# Mutating a nanobody against a DUF4279 protein

An aspartate on a target helix stood out in the starting model, engaged by all three CDRs of the nanobody. The target was a DUF4279 domain-containing protein from Betaproteobacteria.

Target sequence: MKQRAISESTANTTQLVFCSEDVNPDDVTRLLDLTPTQSVKVSDSAEYENGHRYISHLGIWKLELLNANVDHTIEEQIDQWIDLLSPRSEALSHLKGLGYRPYLDCKAASGSLSLCIEPELLVRLGELNISLSVWLYE

Starting nanobody: QVQLQESGGGLVQAGGSLRLSCAASGTSISKNRMGWYRQAPGKEREFVATIGVSGYTKYADSVKGRFTISRDNAKNTVYLQMNSLKPEDTAVYYCAVIPAQVNRPVYWGQGTQVTVSS

Computed backbone of the complex, before any changes:
Amino acid sequence: MKQRAISESTANTTQLVFCSEDVNPDDVTRLLDLTPTQSVKVSDSAEYENGHRYISHLGIWKLELLNANVDHTIEEQIDQWIDLLSPRSEALSHLKGLGYRPYLDCKAASGSLSLCIEPELLVRLGELNISLSVWLYE
Amino acid sequence: QVQLQESGGGLVQAGGSLRLSCAASGTSISKNRMGWYRQAPGKEREFVATIGVSGYTKYADSVKGRFTISRDNAKNTVYLQMNSLKPEDTAVYYCAVIPAQVNRPVYWGQGTQVTVSS
């Protein structure tokens, strides 16, 4: 059984997520032209973090921001996502038309107590129809 | 072929101002993160400022409040406005393209010399 030491995260992490009963991850891959780090189709056998298996009722597409600059703040990583996703704005608009609603899942390194996001980043995320989910840990 | 041409360097007295320009060809600056870096004699090249596709800017602590990065997408040109210059700012300044998928400088200009006298 794998055990994860969540309380010792030393890096901020972000990932782009599409997750709902209606998501087909193959559509997301095809339209965005980005290879996910995780994809699960509805009715696939999937696995919880604790190793237990289940039949998924959700389509899931996740892409982690895995670059050499993992020490970047959450805000800096959001800015990097905008760099990557802005050329794909038409694809994101098409996915919106299919009812797909992405969010950035942001997890701050242990000991991070606050987050400030500059307005230009918020405007751009709104234009791309991307929500933020932020986790701050002590 | 991506080419970056810096200009606007020169000699200036401490407390003075300069504006550097970086004209790009072979790529659109509106679709790339752009940055300024500098290298003083005998030192490694160091980060000065970046501007993302969103317009979000980031600065080295040593230049915050004095330098401003900006861009003119119609002219495909990036600028660095340098105010309140100090002798410590003396360096060759380089413009760079930072592609999103690698998130590190990949294309560089030839550099422009900035010299700040006391």

That aspartate was D83. Binder R33 formed salt bridges with it and with target D79, while binder V53 and A100 lay against it. All structures and binding effects described here came from computational prediction, with no laboratory testing.

Each mutant was built on and compared with the incumbent, the best design up to that point. Numbering is sequential along each chain, not by an antibody scheme, and all mutations were in the binder.

## K31→I

The predicted binding outlook for K31→I was likely neutral. In CDR1, the lysine had no stable target contact, and isoleucine only grazed target P87, apparently too little to matter. The incumbent stayed.

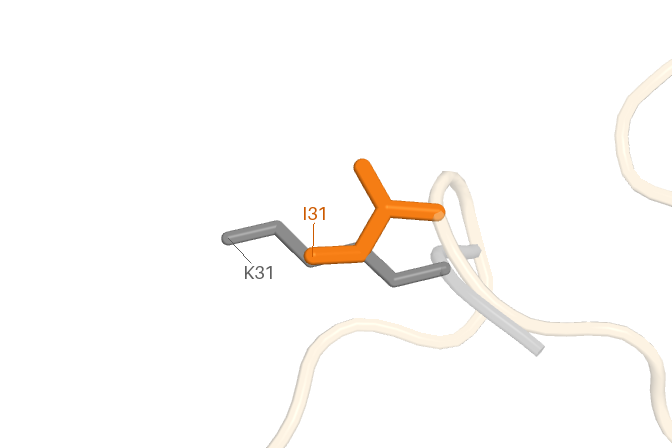
K31→I, with no target residue near enough to draw; close-ups show old side chains in gray, new ones in orange and target residues in blue. Here and below, any dashes link polar atoms that lie close in one sampled model; a bond that most other predictions lack is treated as absent in the text.

## S54→G/Q101→I

S54→G/Q101→I lowered predicted affinity. S54 in CDR2 had hydrogen-bonded to target D79, and Q101 in CDR3 had brushed target L84 and R88. The mutant could not be placed reliably and was dropped, with neither mutation separately to blame.

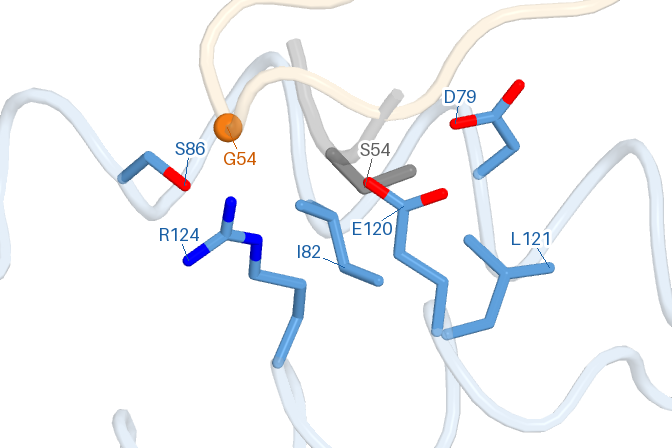
S54→G among target D79, I82, E120 and R124.

## G52→S

The G52→S mutant was expected to bind far less tightly than the incumbent. This CDR2 glycine lay just within reach of target D79 and D83, and serine left no dependable pose. Probably even a small side chain crowded the helix or disturbed the loop's backbone.

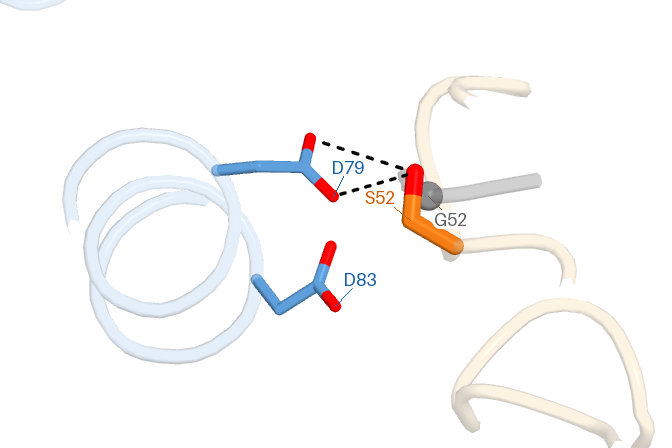
G52→S beside target D79 and D83.

## G52→Y/G55→N

G52→Y/G55→N was modelled as binding far less tightly than the incumbent, with no trustworthy pose. G55, also in CDR2, had skimmed target E120. A bulky ring at position 52 was a plausible culprit, given the serine result, but G55→N was not tested alone.

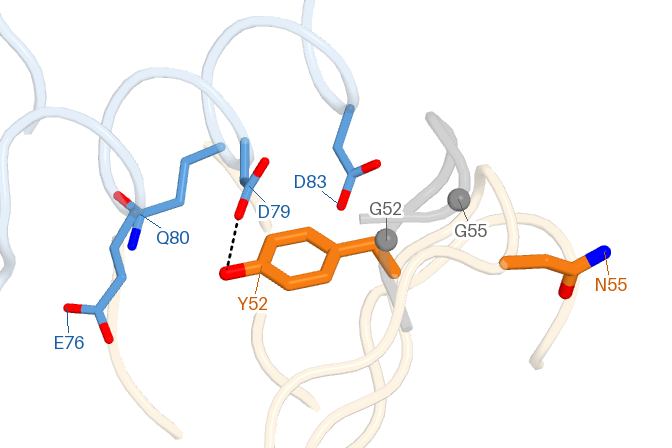
G52→Y/G55→N with target E76, D79, Q80 and D83.

## N103→T

The prediction for N103→T was a large loss in affinity. N103 in CDR3 had rested against target Q80 and hydrogen-bonded to it, whereas the mutant's placement was uncertain. Threonine, shorter and branched, probably could not reproduce the amide's fit.

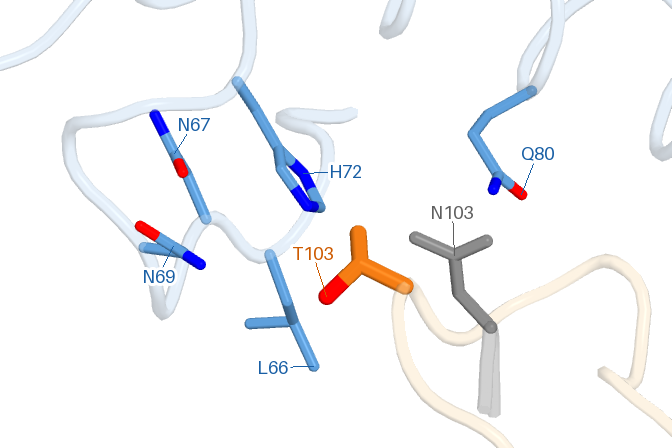
N103→T near target N67, H72 and Q80.

## S54→M

For S54→M, the computed outlook was strongly negative, and no convincing complex emerged. Methionine gave up the hydrogen bond to target D79 and introduced a long side chain, which may have been too large for the space.

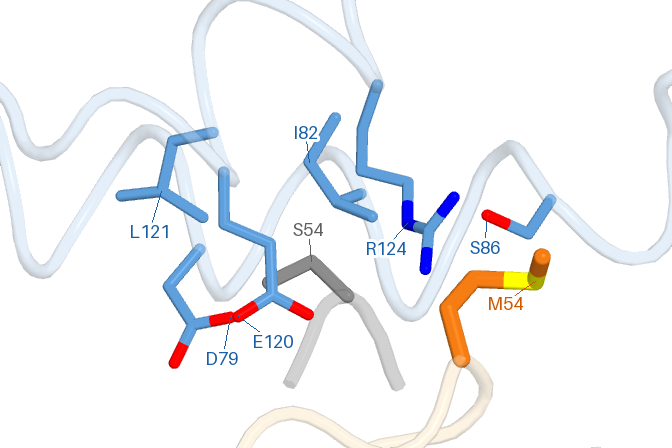
S54→M among target D79, I82, L121 and R124.

## S54→N/Y56→K

S54→N/Y56→K sharply lowered predicted affinity. Y56 in CDR2 had hydrogen-bonded to target E75 and lain across E75, D79, E118 and L121. Lysine might seem suited to such acidic neighbors, but the mutant had no reliable pose, and the two mutations' effects could not be separated.

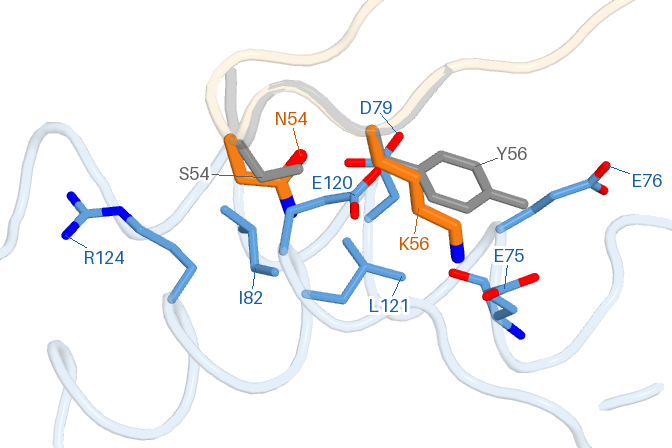
S54→N/Y56→K laid onto the incumbent's pose, with target E75, D79, E120 and L121.

## S54→A/Y56→I

The S54→A/Y56→I mutant was expected to bind more tightly than the incumbent. The hydrogen bonds from these positions to target D79 and E75 disappeared, and the pose shifted. A54 settled against target R124 and made a backbone hydrogen bond to it, while I56 leaned on target E120. Binder V53 reached target P87, and binder K58 moved its salt bridge from target E76 to D79.

Compact nonpolar side chains may have let CDR2 sit better against the helix bearing E120 and R124, although neither mutation could be credited alone. This mutant became the incumbent.

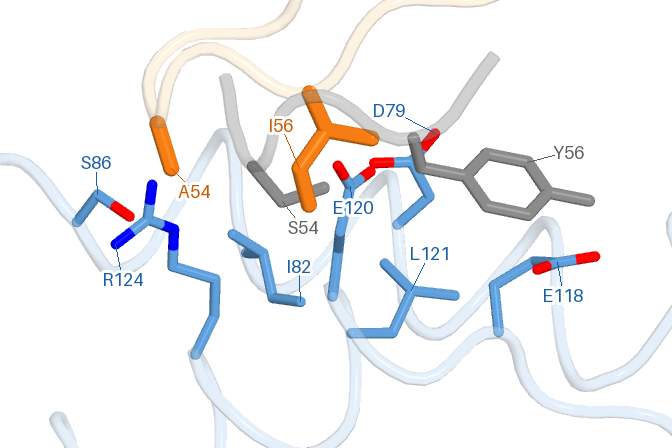
S54→A/Y56→I with target D79, E118, E120, L121 and R124.

## P99→D

P99→D was modelled as binding more tightly than the incumbent. Neither residue at this CDR3 position made a lasting target contact, so the effect was presumably indirect, perhaps through loop shape. Binder K31 replaced V53 against target P87, V53 took over the backbone hydrogen bond to target R124, and A54 moved from R124 to E120. The mutation was carried forward.

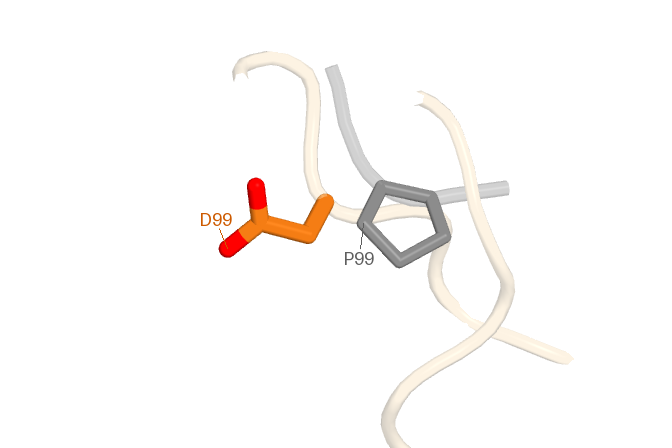
P99→D, with no target residue near enough to draw.

## S28→I/V53→I

The prediction for S28→I/V53→I was no real difference in affinity. Position 28 in CDR1 stayed clear of the target. In CDR2, I53 kept valine's backbone hydrogen bonds to target D83 and R124 but exchanged contact with I82 for S86 and P87. Binder K31 lost P87, so the changes may have cancelled. The incumbent stayed.

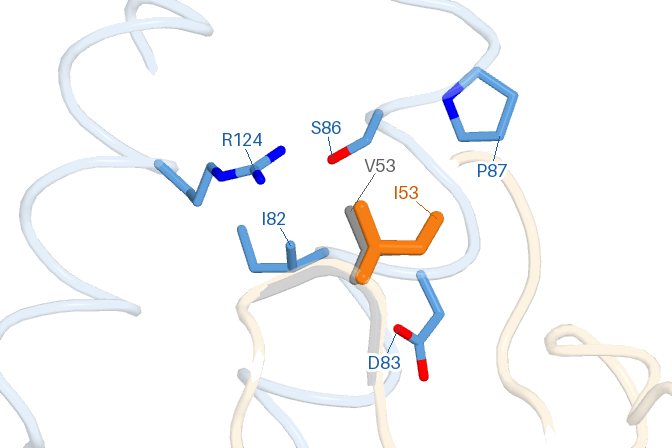
V53→I of the double mutant, with target I82, D83, P87 and R124.

## V53→I

The predicted outlook for V53→I alone was likely neutral. Isoleucine made the same contacts as in the double mutant, while binder A54 lost target E120. Backbone hydrogen bonds do not directly involve the side chain, which may explain why either branched residue served. Valine was retained.

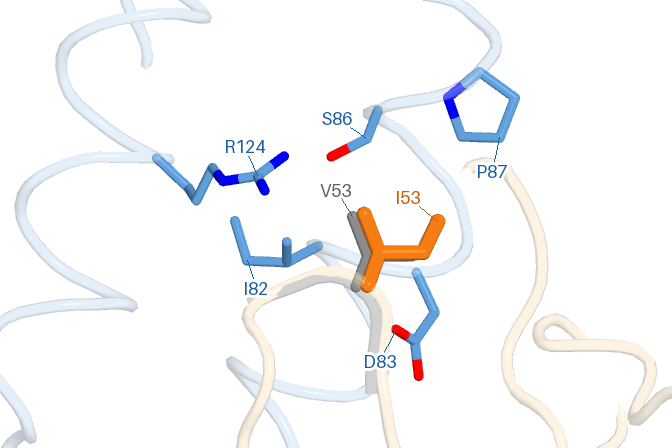
V53→I with target I82, D83, S86, P87 and R124.

## R33→L/A100→H

R33→L/A100→H greatly lowered predicted affinity and left no credible pose. Leucine could not replace the CDR1 arginine's salt bridges to target D79 and D83. A100 in CDR3 had nestled against target D83 and L84, its backbone hydrogen-bonded to Q80, and histidine may have been too bulky there. Either mutation could have been responsible.

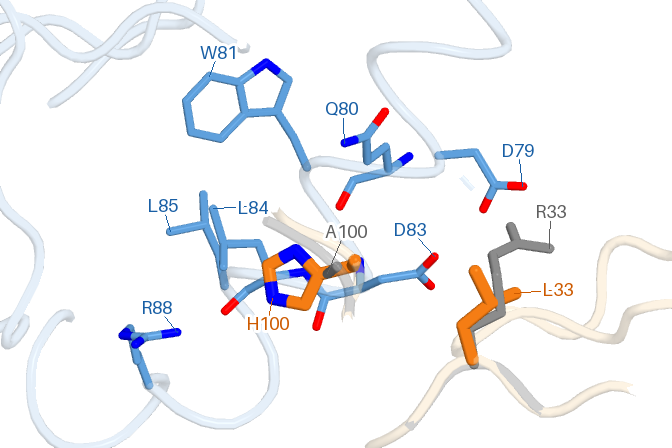
R33→L/A100→H laid onto the incumbent's pose, with target D79, Q80, D83 and L84.

## A54→I

The A54→I mutant was expected to bind less tightly than the incumbent. Alanine had touched target E120, whereas isoleucine reached I82, L121 and R124. However, binder V53 lost its backbone hydrogen bond to R124, and binder I56 lost target E118. Even separating binder framework residue R71 from the like-charged R124 did not compensate. As with methionine, extra bulk probably displaced the loop.

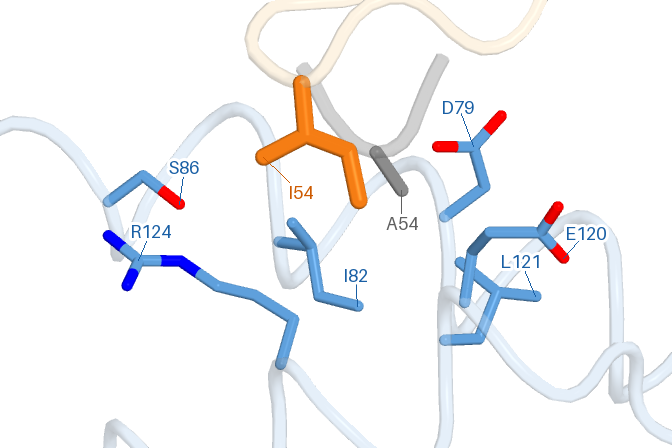
A54→I among target I82, E120, L121 and R124.

## Q101→T

Q101→T was modelled as binding less tightly than the incumbent. Glutamine had lightly touched target L34, L63, Q80 and L84; threonine grazed L66, Q80 and L84, and binder K31 lost target P87. Such faint contacts did not clearly explain the decline.

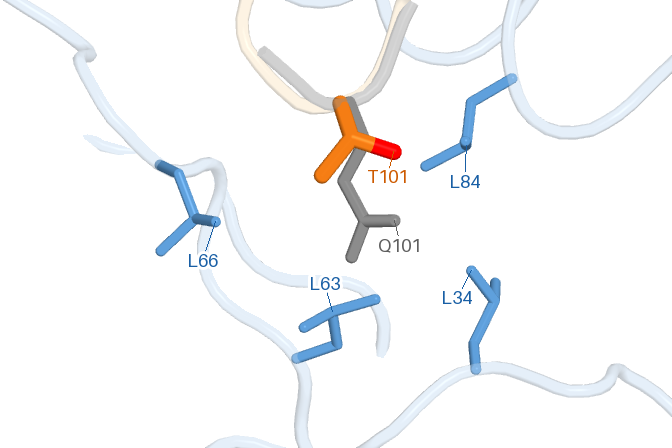
Q101→T near target L34, L63, L66 and L84.

## G52→R/K58→N

The prediction for G52→R/K58→N was a large loss in affinity, with no reliable placement. In the incumbent, G52 skimmed target D83, and K58 in CDR2 was again salt-bridged to target E76. Asparagine removed that charge, and arginine probably crowded position 52 despite the nearby acids. Their contributions could not be separated.

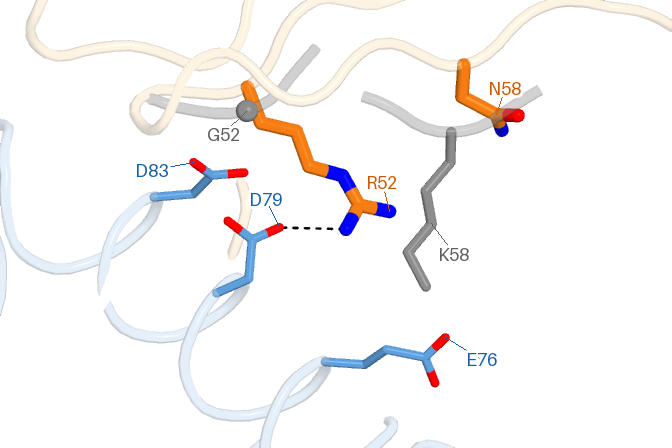
G52→R/K58→N with target E76, D79 and D83.

## What the predictions favored

The best design carried S54→A/Y56→I/P99→D. Its predicted binding was far better than the starting nanobody's, although the modelled interface was only moderately confident.

Final nanobody: QVQLQESGGGLVQAGGSLRLSCAASGTSISKNRMGWYRQAPGKEREFVATIGVAGITKYADSVKGRFTISRDNAKNTVYLQMNSLKPEDTAVYYCAVIDAQVNRPVYWGQGTQVTVSS

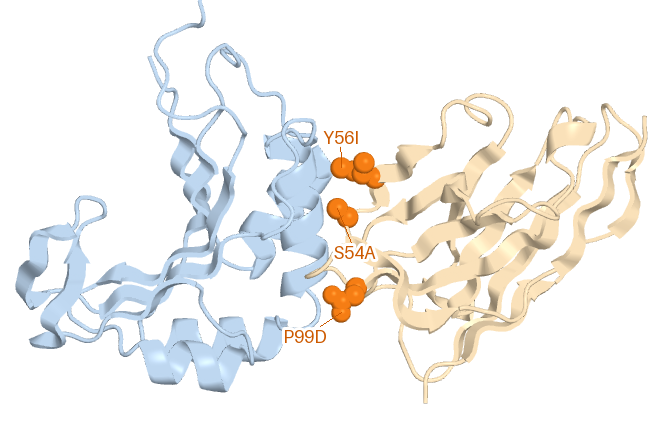
The final complex, with the target pale blue, the binder pale orange and the mutated side chains as orange spheres.

The predictions favored positive side chains facing the target's acidic helix: binder R33 for D79 and D83, and K58 for E76, though neither was mutated alone. In CDR2, they favored glycine at 52 and valine or isoleucine at 53, whose backbone bonded to target D83 and R124. Alanine at 54, against target E120, did well together with isoleucine at 56, against E118 and L121.

In CDR3, the favored design had aspartate at 99, a small alanine at 100 against target D83 and L84, glutamine at 101 and asparagine at 103 against target Q80. The changes to avoid, by these predictions, were adding a side chain at 52, adding bulk at 54, placing threonine at 101 or 103, and probably removing the charges at 33 and 58.